User: The target is 3-hydroxylacyl-ACP dehydratase from Rhodospirillales.

Target sequence: MDAPRTSIADLIPHAGAMVLLQEVLHWDATGVQCRTTSHLSLGNPLRRRDTLPAIAGVEYGAQAAAVHGALMGQSAAGYLVSVKDCRVDTKYLSDHQGALLVSAIRLMASNGALIYRIVIEEESVSAPHRSLLSGQITVMLDSNDTSIST

Starting minibinder sequence: SEKEKEKFKKIRELRFKALKKIIKKIDDILDEDGYDDDAILKLDLLYIAALLAANGGASQKALEDLVKNFEEVFNELGLDTSVLDELKKVVKQ

Backbone model:
């Protein structure tokens, strides 16, 4: 599917610099691929001094999963519960001058839990994209708070 | 009720304050020499998790897991866990 007309900032609950993704490149029922250069921004809230640790890529992946959920019509907010099978191929995302391609592929949805495979790559014009981090994340959906009234 | 909303606002403020202290403590630890790459990776994970909880809000479960993970890593590395005490107090079991 083509990129949506709505910006990522409007699709997820994060605000300001916490919106780490900039552009949806492609999405369908199974997943999404986003693009961003926020790993290069000195204003990135996940930076510690001059560096953005590679493990921050898990949040990039979680935001991509949230974008996918929003595009699929999901109304419940989700939160990251766990990461497994994490492969880390770089120390710092901030070391990579190319844009990041952030993919989230939905593997399972059951009982308020969503499982995504995430892949963070450095975009390359002349060579295959370089994998920086991959893993499997579990996102739990909060109960629908629009109907919670006691 | 307005009274319940004010209580939740206060709890979030206390949690934010407690998380800021933890973030500062981890930042100070990461400035120290002598940690190998594995220790730095674990501390980086805690740092990112604490930042996320502080900036985006965290569920009760996420905060409970953060406290547990923080204790595990700090104990493994021989570090004082007292910085956690304030967060533990405001995180209901």
């Amino acid at each position: 599917m083509d990129a949506p007309r709505t910006s990522i900032a409007d699709l997820i609950p994060h605000a300001g610099a916490m919106v780490l993704l900039q552009e949806v490149l492609h999405w369908d029922a199974t997943g999404v691929q986003c693009r961003t250069t926020s790993h290069l921004s000195l204003g990135n809230p996940l930076r510690r001094r001059d560096t953005l640790p590679a493990i921050a890529g898990v949040e990039y992946g979680a935001q991509a999963a949230a974008v996918h959920g929003a595009l699929m019509g999901q109304s419940a907010a989700g939160y990251l519960v766990s990461v497994k099978d994490c492969r880390v191929d770089t120390k710092y995302l901030s070391d990579h001058q190319g844009a990041l391609l952030v993919s989230a592929i939905r593997l399972m949805a059951s009982n308020g839990a969503l499982i995504y495979r995430i892949v963070i790559e450095e975009e390359s014009v002349s060579a295959p994209h370089r994998s920086l981090l991959s893993g499997q994340i579990t996102v739990m959906l909060d109960s629908n708070d629009t109907s919670i009234s006691t | 009720s307005e009274k319940e909303k004010e209580k939740f606002k206060k709890i979030r403020e206390l949690r934010f304050k407690a998380l800021k202290k933890i973030i500062k403590k981890i930042d100070d630890i990461l400035d120290e020499d002598g940690y190998d790459d594995d220790a730095i990776l674990k501390l980086d994970l805690l740092y990112i998790a604490a930042l996320l909880a502080a900036n985006g809000g965290a569920s009760q479960k996420a905060l409970e897991d953060l406290v547990k993970n923080f204790e595990e890593v700090f104990n493994e590395l021989g570090l004082d866990t007292s910085v956690l005490d304030e967060l533990k107090k405001v995180v209901k079991q």

All structures and binding changes here are predictions, not measurements. Does the binder mutation A62G enhance predicted binding?

Advisor: No, predicted binding is essentially unaltered. A62, in the binder's third helix, only grazes the target's Y79, and glycine makes no steady contact. The methyl group seems to contribute little here. The starting design remains the running best.

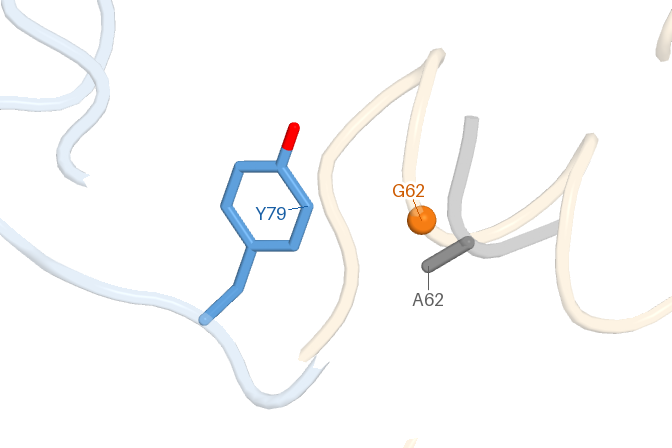
A62G near the target's Y79, with the old side chain in gray, the new one in orange and target residues in blue. Each close-up shows one of several predicted models, with close polar atoms joined by dashes; some don't hold up in repeat predictions, and the text doesn't count them.

User: Does L30Q cost us anything in predicted binding?

Advisor: Yes, the predicted loss is large. L30, in the first helix, packs against R48 in a target loop. With glutamine there is no reliable pose, so its contacts are unknown. Leucine may supply a nonpolar surface for the arginine's long side chain. It stays.

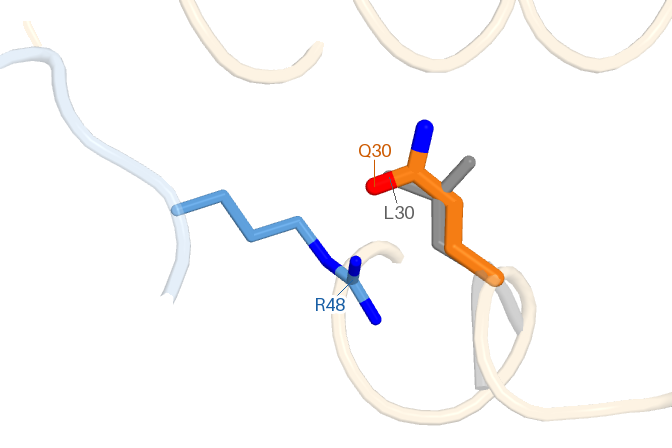
L30Q beside the target's R48, with the variant laid onto the earlier design's pose.

User: After L52A, does predicted binding go down?

Advisor: No, it is predicted to go up instead. L52, in the second helix, rests against the target's L46 and E59, whereas alanine just brushes M18 and E59. Elsewhere, the binder's D44 shifts from the target's P53 to I55, its S59 hydrogen-bonds to the target's D142, and its K61 meets the target's Y79. Removing bulk beside a charged glutamate may let the binder settle better. L52A joins the running best.

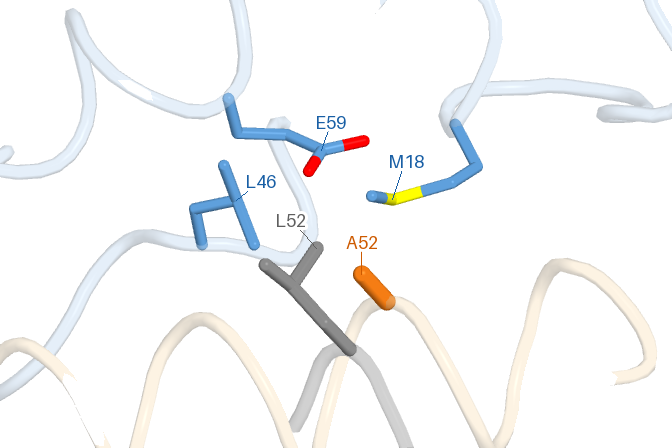
L52A with the target's M18, L46 and E59.

User: Does L30V enhance predicted binding?

Advisor: No, it reduces predicted binding. Valine hardly reaches the target's R48, which also loses its backbone hydrogen bond with the binder's D27 and its salt bridge with D31. The binder's D44 gains a salt bridge to R48 and its I48 gains contact with the target's I55, apparently without making up the difference. L30 stays.

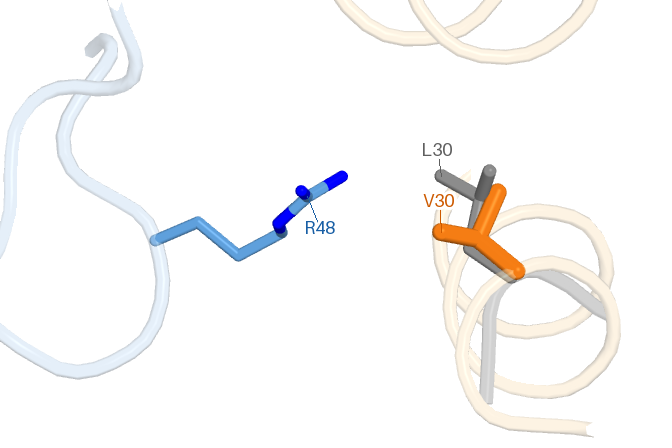
L30V beside the target's R48, with the old binder laid onto the new pose.

User: Does S59D carry a predicted cost in binding?

Advisor: Yes, the model loses binding. S59, in a binder loop, hydrogen-bonds to the target's D142. Aspartate only skims D142 and Y79, plausibly because the two acids repel. The binder's K61 and D65 also lose their hold on Y79, although its A58 gains contact there and its A52 settles against the target's E59. Serine is kept.

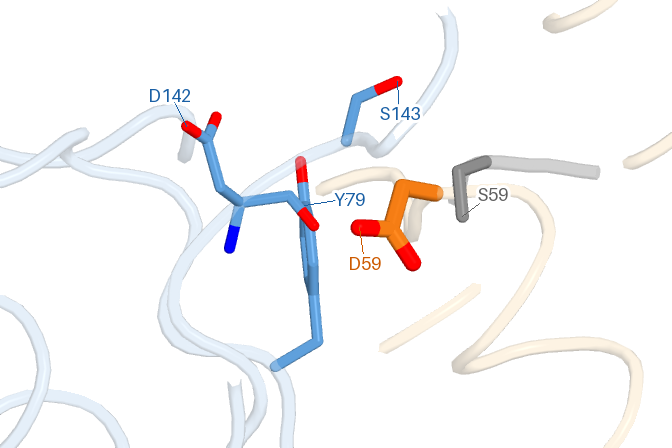
S59D with the target's Y79, D142 and S143.

User: Does predicted binding fall with A62F?

Advisor: Yes, it falls sharply in the prediction. In the running best, A62 sits against the target's Y79. Phenylalanine touches both Y79 and L80, but the binder's K61 loses contact with Y79. Since glycine was tolerated earlier, the likely trouble is too much bulk against this target strand. A62 stays.

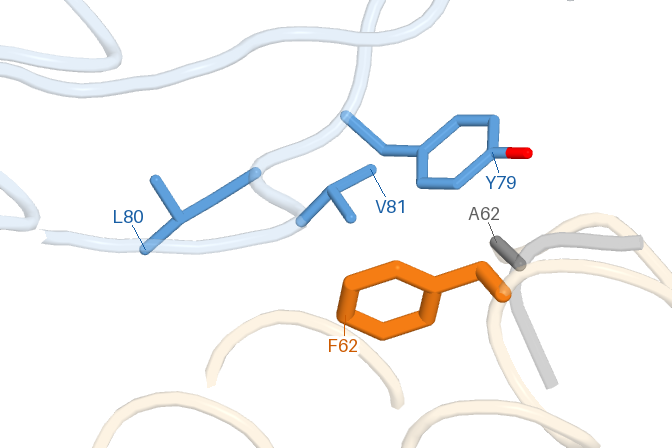
A62F with the target's Y79, L80 and V81.

User: Does L30Q enhance predicted binding now that L52A is in place?

Advisor: No, predicted binding is again greatly reduced. This time glutamine lies against the target's R48 and hydrogen-bonds to it, but the binder's pose shifts. A new hydrogen bond seems a poor exchange for the fit leucine provides, so the mutation is dropped.

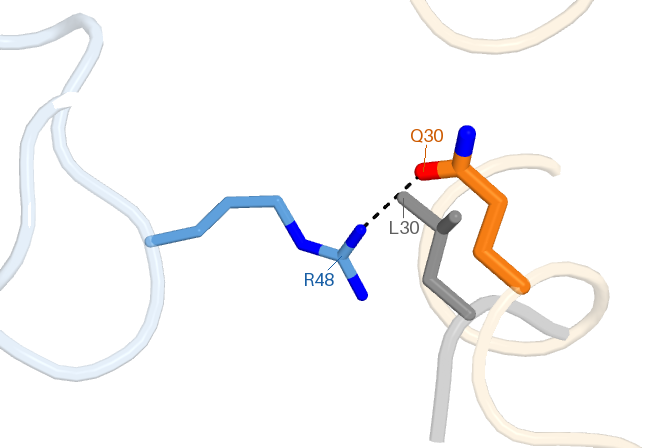
L30Q with the target's R48.

User: Does Y47F cost any predicted binding?

Advisor: No, binding holds in the model. Either ring at this second-helix position packs against the target's R48, suggesting that the tyrosine hydroxyl adds little. With no clear gain, the running best keeps Y47.

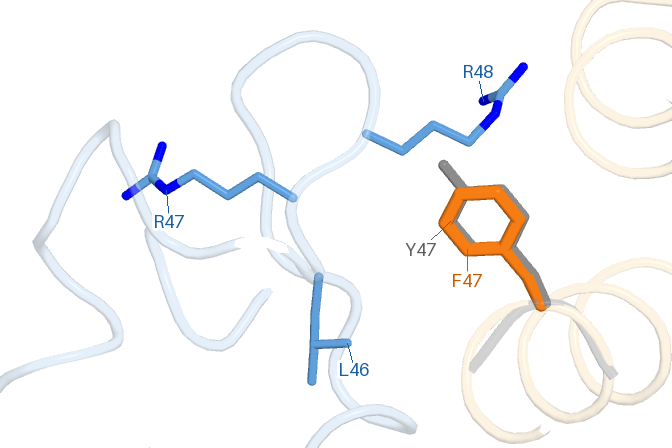
Y47F with the target's L46, R47 and R48.

User: After L45Y, does predicted binding decline?

Advisor: No, it is predicted to rise. L45, in the second helix, contacts the target's I55 and V58. Tyrosine keeps I55 and trades V58 for V83, on a strand, while the binder's D44 lets go of I55. The longer aromatic side chain may bridge these hydrophobic helix and strand residues better. L45Y is carried forward.

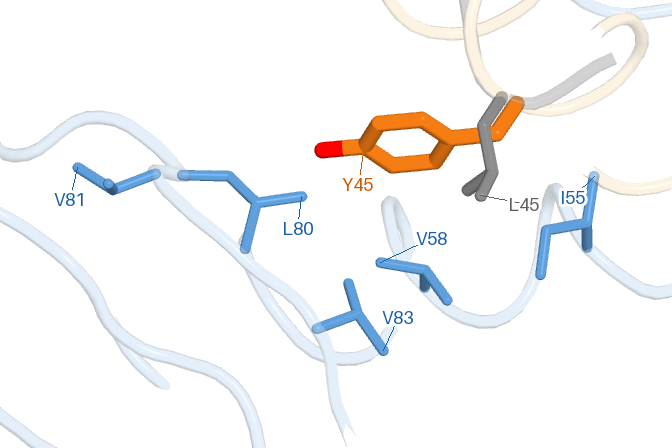
L45Y with the target's I55, V58, L80, V81 and V83.

User: Does L41Y, one helical turn away, enhance predicted binding?

Advisor: No, the computed binding is weaker. Both leucine and tyrosine lean on the target's I55, so the contacts do not explain the loss. L41 is retained.

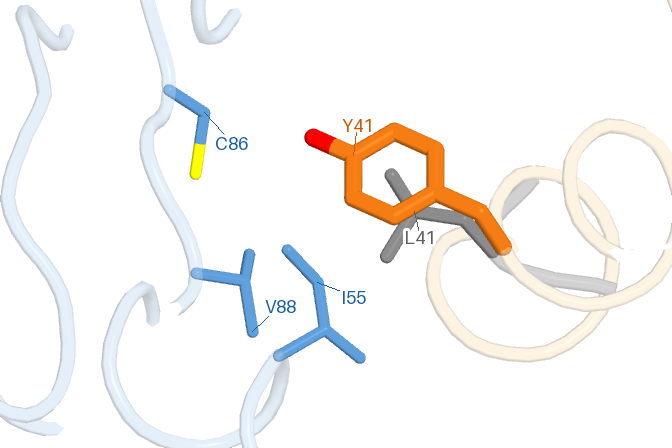
L41Y with the target's I55, C86 and V88.

User: Is there a predicted cost to I48F?

Advisor: Yes, a large loss of binding is predicted. The binder's I48, in the second helix, nestles among the target's L46, P53 and A56. The phenylalanine variant cannot be placed with confidence. The ring may be too large for that nonpolar hollow, and I48 stays.

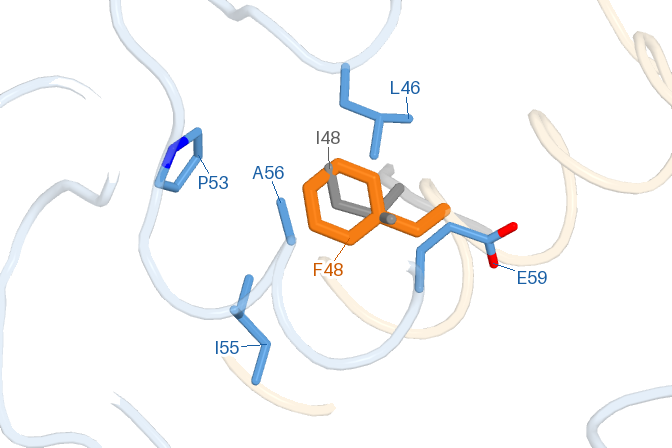
I48F with the target's L46, P53, I55, A56 and E59.

User: Does predicted binding go down after L30K?

Advisor: Yes, it drops steeply in the model. Lysine replaces leucine's packing with a positive charge close to the target's positive R48. The binder's D27 loses its backbone hydrogen bond with R48, and its Y45 leaves the target's I55, although its D44 and I48 now touch I55. Repulsion probably compounds the loss of leucine's fit. L30 remains.

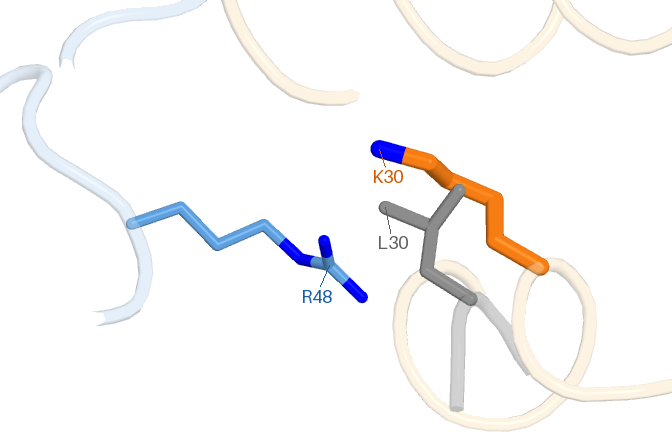
L30K beside the target's R48.

User: Does F8A enhance predicted binding?

Advisor: No, predicted binding is about the same. F8, in the first helix, has no steady target contact, and alanine only just touches the target's I148. The position seems peripheral to the interface, and the running best keeps F8.

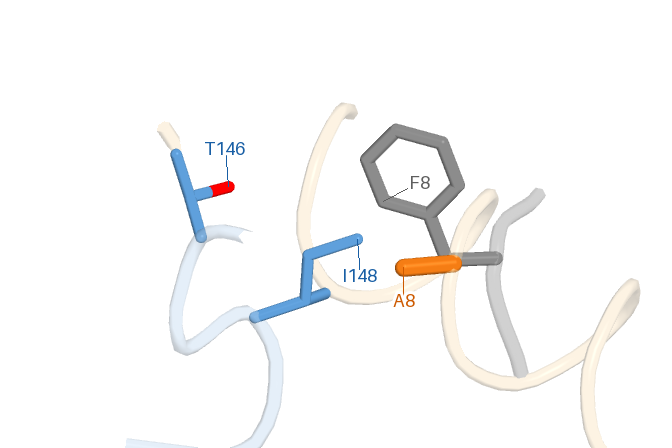
F8A with the target's T146 and I148.

User: Does L30V cost predicted binding with Y45 present?

Advisor: Yes, and this time the predicted loss is large. Valine again makes only glancing contact with the target's R48, and the binder's D27 again loses its backbone hydrogen bond there. Being hydrophobic is apparently not enough, and leucine's length and shape seem to matter too. The mutation is discarded.

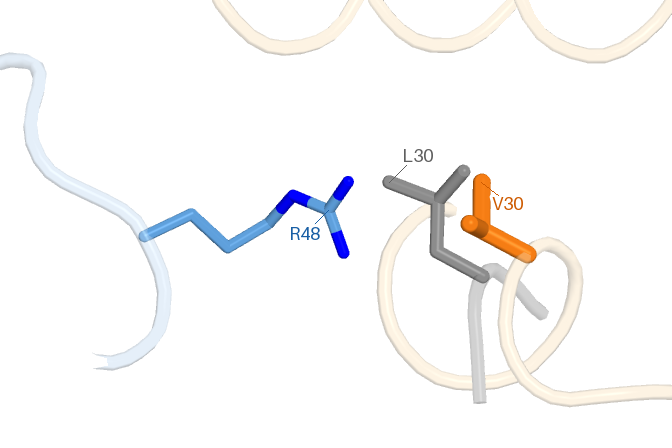
L30V with the target's R48.

User: After D27Q, does predicted binding weaken?

Advisor: Yes, it is predicted to weaken greatly. D27, in the first helix, forms salt bridges with the target's R48 and R49, plus the backbone hydrogen bond with R48. Neutral glutamine holds no steady contact, and a new salt bridge from the binder's D44 to R48 does not compensate. These arginines appear to need a well-placed negative charge, so D27 stays.

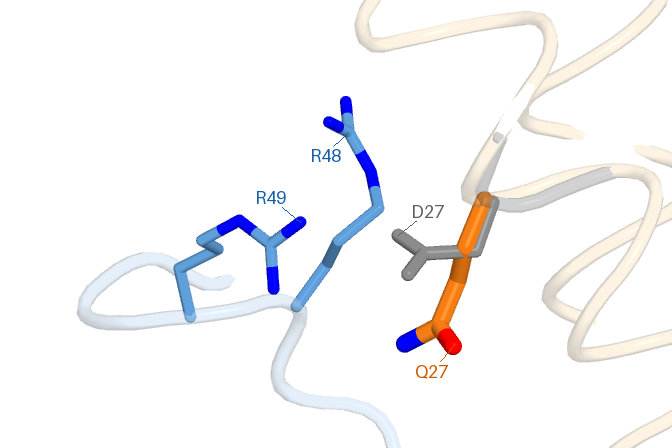
D27Q with the target's R48 and R49.

User: Does D65N enhance predicted binding?

Advisor: Yes, the prediction is for stronger binding. D65, in the third helix, hydrogen-bonds to the target's Y79. Asparagine instead packs against Y79 and V81 and hydrogen-bonds to the backbone of L80 and V81. Its amide can both donate and accept hydrogen bonds, which probably suits an exposed strand edge better than a carboxylate, which only accepts.

Elsewhere, the binder's L41 reaches the target's V88, its N55 meets the target's P45, and its K61 forms a salt bridge with the target's D142. D65N enters the running best.

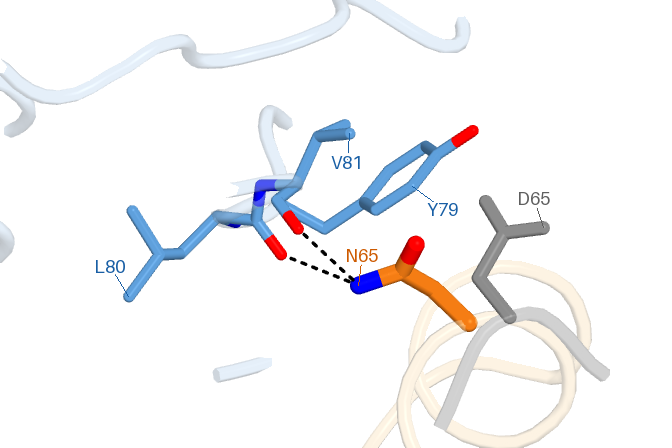
D65N with the target's Y79, L80 and V81.

User: Which design is best overall?

Advisor: The one combining L52A, L45Y and D65N. It is predicted to bind far better than the start, with a confidently modelled interface.

Final sequence: SEKEKEKFKKIRELRFKALKKIIKKIDDILDEDGYDDDAILKLDYLYIAALAAANGGASQKALENLVKNFEEVFNELGLDTSVLDELKKVVKQ

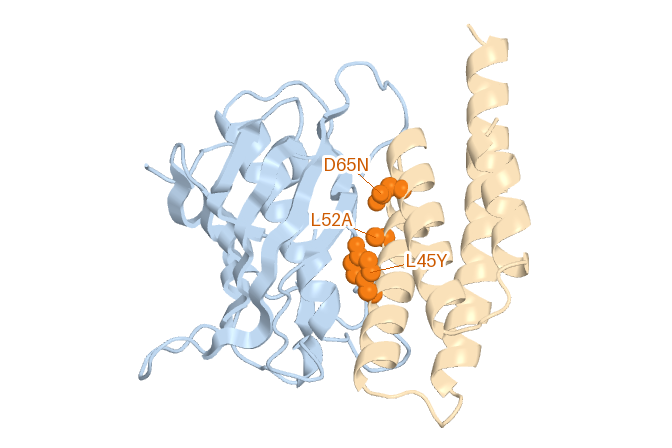
The final complex, with the target in pale blue, the binder in pale orange and the side chains that differ from the start as orange spheres.

User: What does this target want from a binder?

Advisor: At the target's R48 and R49, the predictions favor an aspartate at binder position 27, accompanied by the salt bridges of D31. They favor leucine at 30 to pack against R48, while either tyrosine or phenylalanine serves at 47.

Along the binder's second helix, they favor side chains sized to the target's nonpolar surface: leucine at 41 against I55 and V88, tyrosine at 45 against I55 and V83, and isoleucine at 48 among L46, P53 and A56. At 52, near the target's E59, alanine does better than leucine.

Around the target's Y79 to V81 strand, they favor a small residue at binder position 62 and asparagine at 65 to pair with the backbone, with the binder's K61 meeting the target's D142.

The predictions argue against shorter, polar or positive replacements for the binder's L30, loss of the acid at 27, an aspartate at 59 near the target's D142, and aromatic rings at 41, 48 or 62.